The target is the ribbon-helix-helix protein CopG domain-containing protein from Acidithiobacillus.

Target sequence: MKNIENPIVEYLHTILERTDQLVEDVSDLRHRMAKLEQAVLEKKTRVSAYPPSTIKLNVVSEDPDNIKRLAKSLGVSEASVLLRIRRTQALFEKSHGKDISPLEMVAARLLGLID

Starting binder sequence: MSKEKEEEIDEEIMAALEQLVEEHGEAMEKATSLEEKARITFETINWLEILLKMAENNPELQKILLDMSEASIKEFKELEKEILK

A model of the two together, with the target as the first chain:
């Protein structure tokens, strides 16, 4: 209950505030994406078949170049992304062999820590 | 809850994140319009939010996911601006 007056508490409060802001931002982006789709349709004569699905992920062997590309594209440091690569490598070795296609499927499996 | 369970969740989040990064990059390279790029970026942001919720007990991983999410939102807004020009 009583917190120490130190940088760790400040850090955690910042995480909470940024998370709350992110949730609001993503909700706003859903509306903005719908507007963009409408604006593109008004410039075209017919609707293209655009899959409404989320991005699907497969199990991928470790590749540092993809992490570097994302860090550069998103403006985050490589060190932050690399922090967990070692554990991810171990996970890849253990859990290979299944075509784990959709990320929502992976998320459901992760919550199934019922093991 | 248990320390072992939390470490397994963190490892699964990192694996999913690595896959997301690869698929995002591949899709962006294949994209032929700004609207396609905006859609890809929007879908990446949605997945990052999902991963962030799963990382609720790991502030260091939450920071990584927040950094990536905020950068992706900025990119989406830049694409949006160009599309609406």
């Amino acid at each position: 209950m009583k917190n120490i007056e130190n940088p760790i508490v400040e850090y955690l409060h910042t995480i909470l505030e940024r998370t709350d802001q992110l949730v609001e931002d993503v909700s706003d982006l859903r509306h903005r994406m719908a507007k963009l789709e409408q604006a593109v349709l008004e410039k075209k004569t017919r609707v293209s078949a655009y899959p409404p699905s989320t991005i699907k992920l497969n199990v991928v062997s470790e590749d540092p170049d993809n992490i570097k590309r994302l860090a550069k594209s998103l403006g985050v440091s490589e060190a932050s992304v690399l922090l967990r690569i070692r554990r991810t490598q171990a996970l890849f070795e253990k859990s290979h062999g299944k075509d784990i296609s959709p990320l929502e499927m992976v998320a459901a499996r992760l919550l199934g820590l019922i093991d | 809850m248990s320390k072992e369970k939390e470490e397994e969740i963190d490892e699964e989040i990192m694996a999913a994140l690595e896959q997301l990064v690869e698929e995002h990059g591949e899709a962006m390279e294949k994209a032929t319009s700004l609207e396609e790029k905006a859609r890809i970026t929007f879908e990446t942001i949605n997945w990052l939010e999902i991963l962030l919720k799963m990382a609720e007990n790991n502030p260091e991983l939450q920071k990584i996911l927040l950094d990536m999410s905020e950068a992706s939102i900025k990119e989406f807004k830049e694409l949006e601006k160009e599309i609406l020009k």

No experiment stands behind what follows: the structures and the binding outcomes are all computed predictions.

The first step changes the binder's glutamate 35 to aspartate and glutamate 49 to aspartate. Relative to the template, which is the best design so far, the pair weakens the predicted association with the target. Both residues lie in helix 2 and keep their partners, position 35 against the target's Val40 and position 49 against its Val26, although the binder settles differently. Aspartate brings its charge closer to the backbone and favors helices less, but the contacts do not reveal which mutation is costly. Neither is kept.

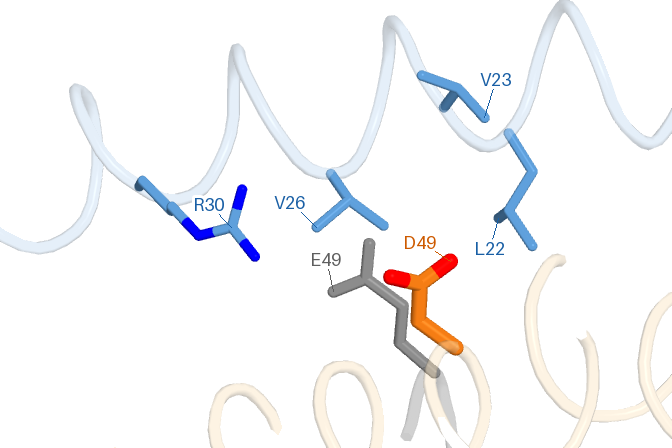
Glutamate 49 to aspartate near target Leu22, Val23, Val26 and Arg30, with the old side chain gray, the new one orange and the target's residues blue. Here and below, any dashes link polar atoms that lie close in one sampled model; the text goes by what most predictions agree on, which may be fewer bonds.

Next come alanine 38 to methionine in helix 2 and leucine 66 to isoleucine in helix 3. In silico, affinity declines sharply, and the variant cannot be placed reliably on the target. In the template, Ala38 just grazes the target's Met33 and Leu36, while Leu66 nestles against its Ile15, Arg18 and Leu22. Methionine may crowd the first site, or isoleucine's branch near the backbone may fit the second poorly. Both are dropped.

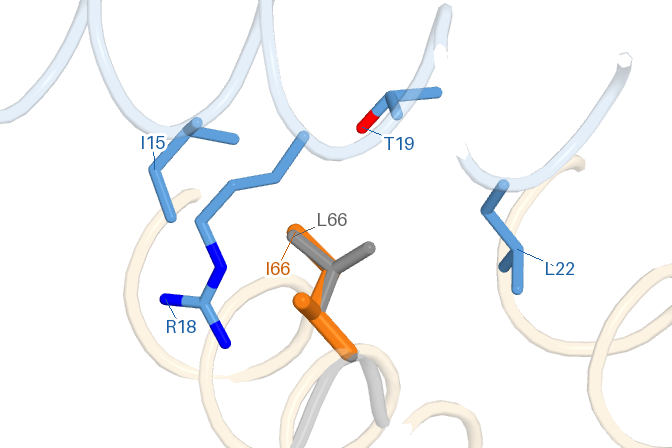
Leucine 66 to isoleucine, overlaid on the template's pose, beside target Ile15, Arg18, Thr19 and Leu22.

Leucine 66 to tryptophan, paired with glutamate 80 to serine, seems to hurt predicted binding badly. No dependable binding arrangement emerges. Tryptophan may be too bulky for the leucine's place, and serine cannot reproduce the salt bridge from Glu80, farther along helix 3, to the target's Arg32, and would struggle to reach its Leu36. Either could explain the loss, and the template stands.

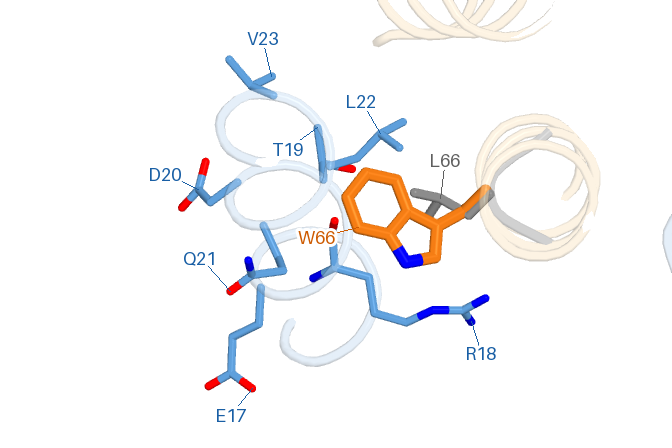
Leucine 66 to tryptophan, overlaid on the template's pose, near target Arg18, Thr19, Gln21 and Leu22.

With glutamate 23 to isoleucine, in helix 1, predicted affinity is maintained. The glutamate has no lasting partner, whereas isoleucine meets the target's Pro102 and Met105. As the binder repositions, its Leu20 and Trp47 also reach the target's Val106, and its Glu43 reaches the target's Leu103. Added nonpolar contact does not automatically make a better design, and the mutation is left behind.

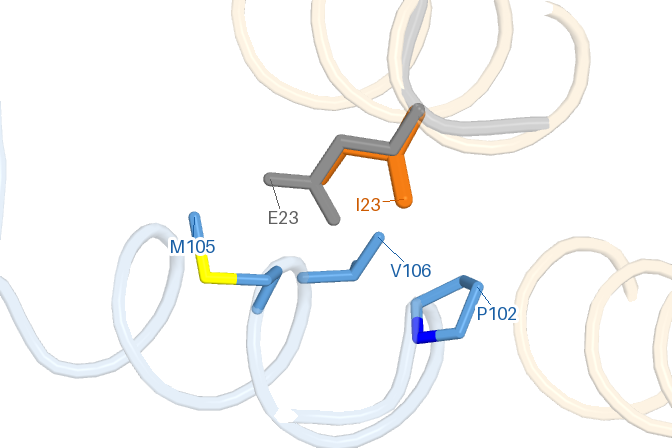
Glutamate 23 to isoleucine beside target Pro102, Met105 and Val106, with the template overlaid on the new pose.

Relative to the template, leucine 52 to valine strengthens the modelled association. This helix 2 leucine only brushes the target's Thr19 and Leu22, yet the smaller valine rests against both. The binder shifts, bringing its Glu49 onto the target's Leu22 and its Ile73 onto the target's Asp25. A shorter side chain probably lets the helices seat more snugly. The Val52 variant becomes the template.

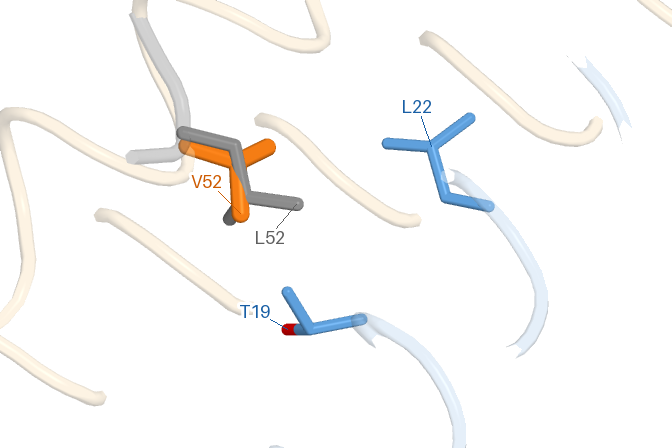
Leucine 52 to valine beside target Thr19 and Leu22, with the previous template overlaid on the new pose.

For histidine 24 to lysine, computed affinity is on par with the template. Neither side chain engages the target consistently from this spot in helix 1, so the added positive charge has no evident partner. His24 stays.

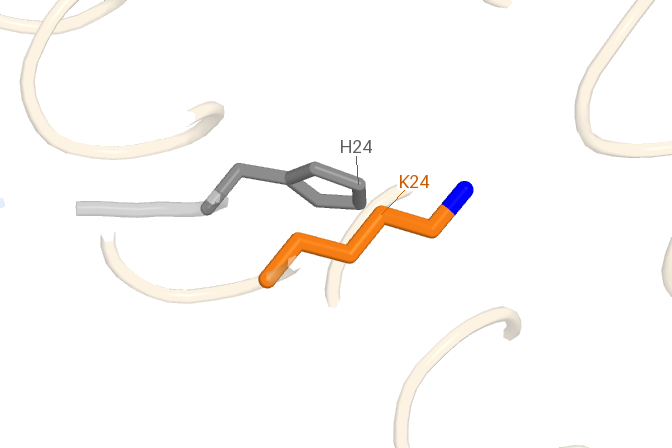
Histidine 24 to lysine, with no target residue close enough to draw.

Threonine 32 to glutamate looks neutral for predicted binding. This loop position makes no sustained contact with either residue. The binder moves and its Glu23 is no longer close to the like-charged Glu104 of the target, but that apparent relief brings no clear benefit. The template is unchanged.

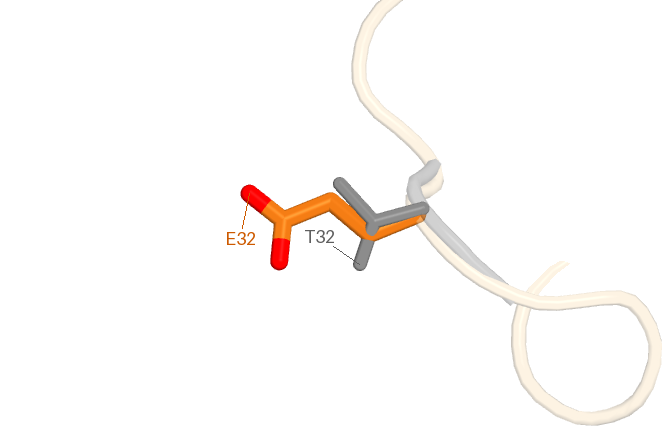
Threonine 32 to glutamate, with the template overlaid on the new pose and no target residue close enough to draw.

With isoleucine 73 to tyrosine, in helix 3, predicted affinity worsens greatly. Tyrosine retains the isoleucine's contacts with the target's Asp25 and Leu29 and even adds a hydrogen bond to its Asp28, so the contacts alone do not explain the drop. One possibility is that the large ring fits awkwardly between closely paired helices. Ile73 is retained.

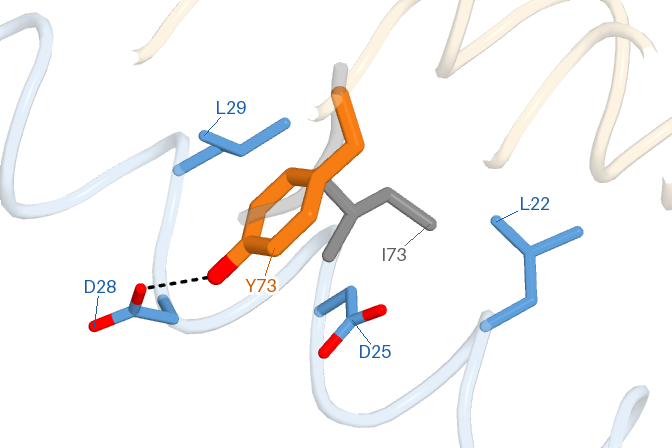
Isoleucine 73 to tyrosine among target Leu22, Asp25, Asp28 and Leu29.

Isoleucine 50 to serine does not appreciably alter the modelled association. The helix 2 isoleucine makes only glancing contact with the target's Arg84, which serine gives up, and the binder's Glu23 again parts from the target's Glu104. The position appears to contribute little, and the mutation is not adopted.

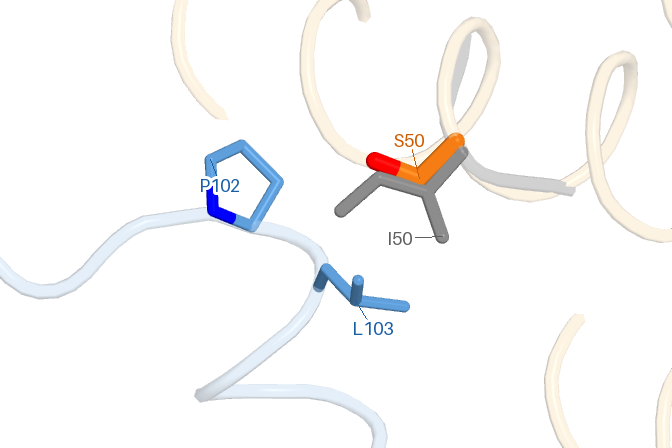
Isoleucine 50 to serine near target Pro102 and Leu103, with the template overlaid on the new pose.

The next step combines glutamate 35 to leucine with lysine 63 to glutamate. In silico, affinity improves over the template. Where Glu35 meets only the target's Val40, leucine spreads across its Met33, Leu36, Glu37 and Val40, a largely nonpolar patch that should suit an uncharged side chain. In helix 3, Glu63 preserves the lysine's contacts with the target's Tyr11 and Ile15 and adds a hydrogen bond to Tyr11. The binder's Ala38 also closes on the target's Met33, and its Met54 on the target's Leu110. The credit cannot be divided, and both mutations enter the template.

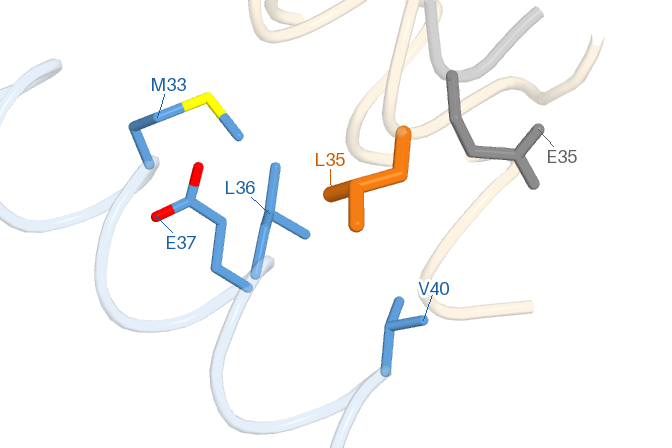
Glutamate 35 to leucine beside target Met33, Leu36, Glu37 and Val40.

Leucine 20 to valine seems to make little difference to predicted binding. The shorter residue in helix 1 no longer reaches the target's Leu103, and as the binder adjusts, its Met54 leaves the target's Leu110. These contacts appear dispensable, but with nothing gained, Leu20 remains.

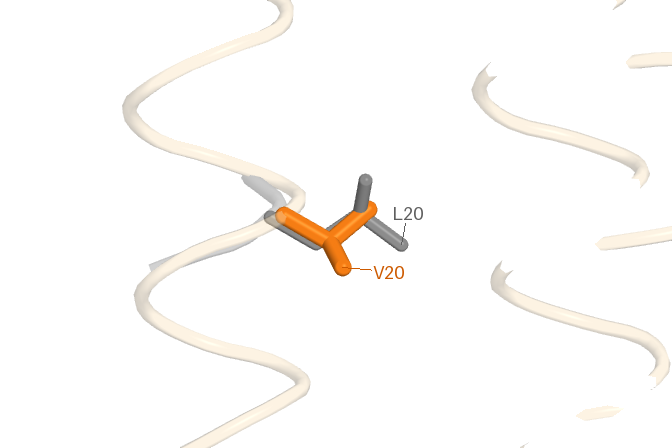
Leucine 20 to valine, with the template overlaid on the new pose and no target residue close enough to draw.

After proline 59 to alanine, computed affinity holds steady. Proline, early in helix 3, leans on the target's Leu12, whereas alanine only skims its Tyr11, Leu12 and Ile15 in a shifted complex. This end of the interface apparently does not depend on the proline ring. The template keeps Pro59.

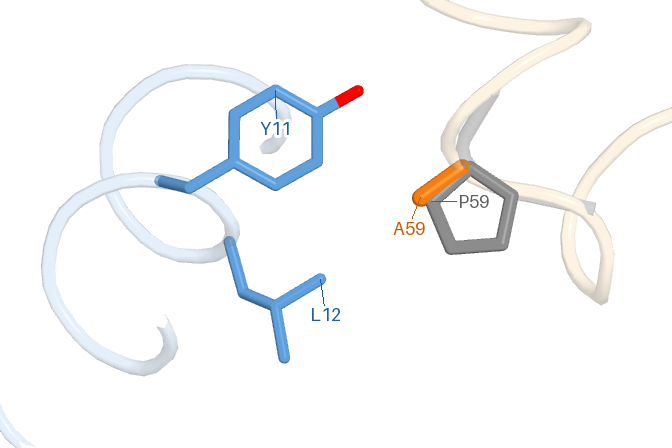
Proline 59 to alanine beside target Tyr11 and Leu12, with the template overlaid on the new pose.

Relative to the template, glutamate 63 to aspartate with leucine 66 to proline greatly weakens the predicted association, leaving the binder's placement uncertain. Aspartate may be too short for the hydrogen bond to the target's Tyr11. Proline lacks a backbone amide hydrogen and is likely to distort helix 3 where it faces the target's Ile15, Arg18 and Leu22. Both are discarded. Every variant that replaces Leu66 fares very poorly, suggesting that leucine's shape matters, though each also carries a second mutation.

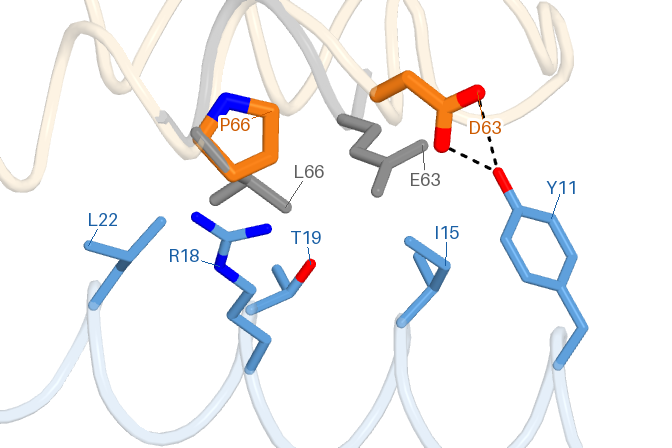
Leucine 66 to proline and glutamate 63 to aspartate, near target Tyr11, Ile15, Arg18, Thr19 and Leu22.

For tryptophan 47 to lysine, in silico affinity is comparable to the template's. The tryptophan, in helix 2, lies against the target's Leu103 and Ala107, while lysine finds no regular partner. The binder shifts, and its Leu20 and Met54 lose the target's Leu103 and Leu110, respectively. Shedding so much nonpolar contact without clear cost suggests that this region is secondary. The mutation is not carried forward.

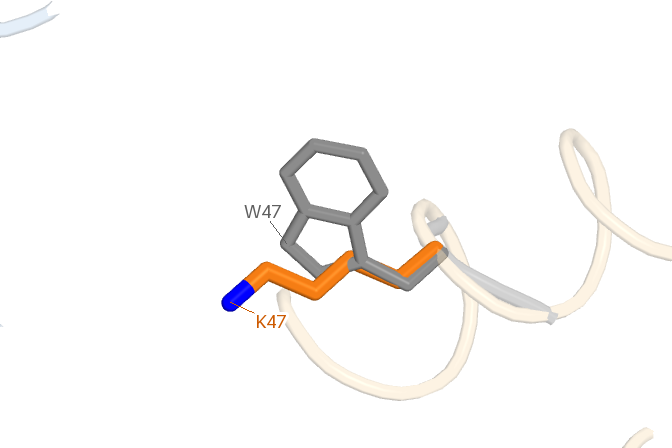
Tryptophan 47 to lysine, with the template overlaid on the new pose and no target residue close enough to draw.

Glutamine 19 to glutamate, together with tryptophan 47 to glutamine, appears neutral for modelled binding. Position 19 in helix 1 lets go of the target's Ser101 and Pro102, position 47 releases its Leu103 and Ala107, and the same contacts from the binder's Leu20 and Met54 disappear. This is further evidence that the target's C-terminal region adds little. Neither mutation is kept.

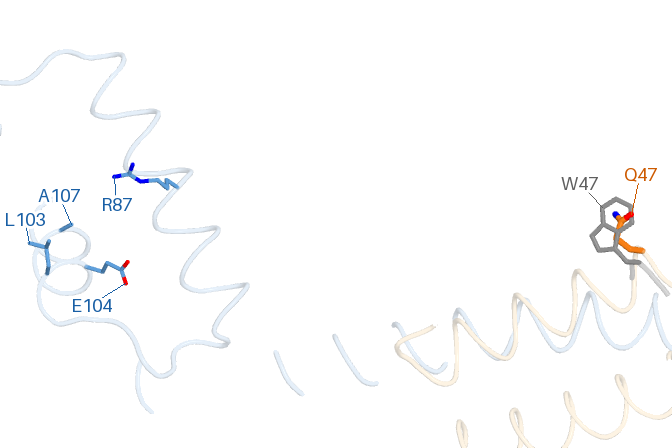
Tryptophan 47 to glutamine near target Arg87, Leu103, Glu104 and Ala107.

With phenylalanine 42 to isoleucine and glutamate 49 to asparagine, both in helix 2, predicted affinity is maintained. Isoleucine covers the same target residues as the ring, Leu29, Arg30 and Met33, so a nonaromatic hydrophobic residue seems adequate. Asparagine holds the target's Leu22 and Val26 but loses its Val23. The binder's Ile45, Val52 and Met54 also slip away from the target's Leu29, Leu22 and Leu110, respectively. The template stays as it is.

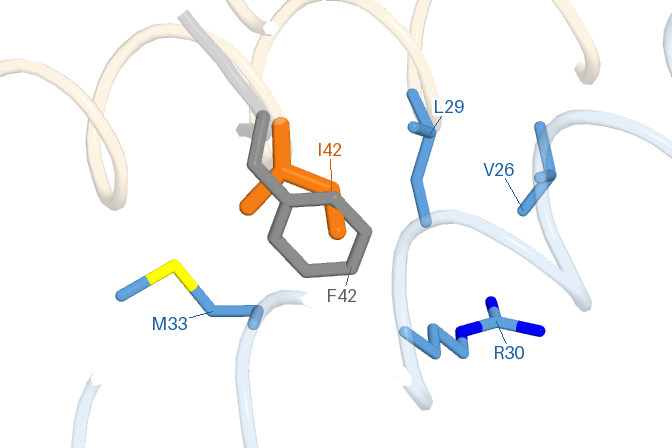
Phenylalanine 42 to isoleucine beside target Val26, Leu29, Arg30 and Met33.

Glutamate 49 to alanine with serine 69 to alanine leaves the computed association essentially unchanged. Ala49 retains the target's Leu22 but not its Val23 or Val26, and Ala69, in helix 3, touches that leucine as serine does. The binder's Val52 loses the target's Leu22, while its Ala15 gains the target's Pro102. Position 49 thus seems to need neither charge nor length, so shortening alone is an unlikely explanation for the earlier aspartate result. These mutations are set aside.

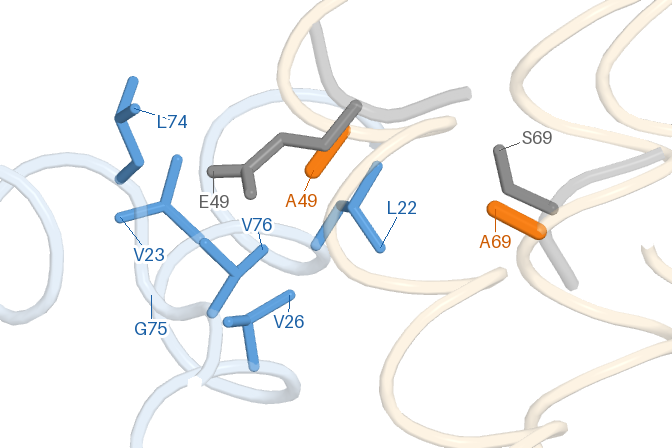
Glutamate 49 to alanine and serine 69 to alanine, near target Leu22, Val23, Val26 and Leu74.

The best design carries leucine 52 to valine, glutamate 35 to leucine and lysine 63 to glutamate. It is predicted to bind far better than the starting design, with a confidently modelled interface.

Final binder sequence: MSKEKEEEIDEEIMAALEQLVEEHGEAMEKATSLLEKARITFETINWLEILVKMAENNPELQEILLDMSEASIKEFKELEKEILK

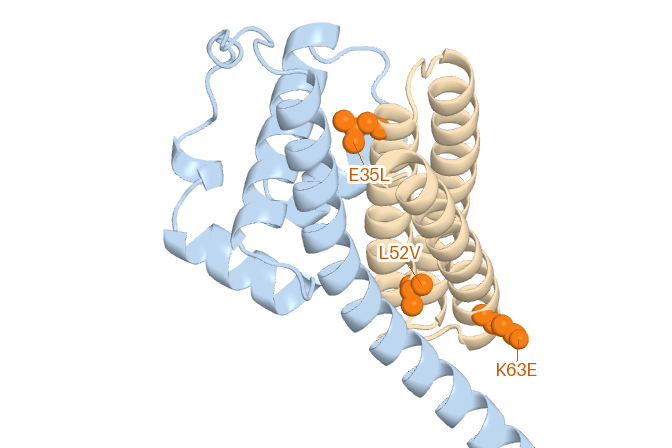
The final complex, with the target pale blue, the binder pale orange and the side chains that differ from the start shown as orange spheres.

The predictions favor a binder that lays helices 2 and 3 along the target's helical face from Tyr11 to Val40, with well-fitted nonpolar side chains. Valine at binder position 52, against the target's Thr19 and Leu22, is the only gain traced to a single mutation. Leucine is favored at 66, facing the target's Ile15, Arg18 and Leu22, and isoleucine at 73, facing its Asp25 and Leu29. Position 42 accepts phenylalanine or isoleucine over the target's Met33. Leucine at 35, near the target's Val40, and glutamate at 63, hydrogen bonded to its Tyr11, are favored as a pair.

The best model also has salt bridges from the binder's Asp67 and Glu70 to the target's Arg18, from its Glu80 to the target's Arg32, and from its Arg39 to the target's Glu37, although none is tested in isolation. Binder positions 24, 32, 50 and 59 tolerate the changes tried, and adding or removing contacts around the target's Ser101 to Leu110 makes little predicted difference. The predictions argue against tyrosine at 73 and, less conclusively because the mutations come in pairs, against replacing Leu66 or putting aspartate at both 35 and 49.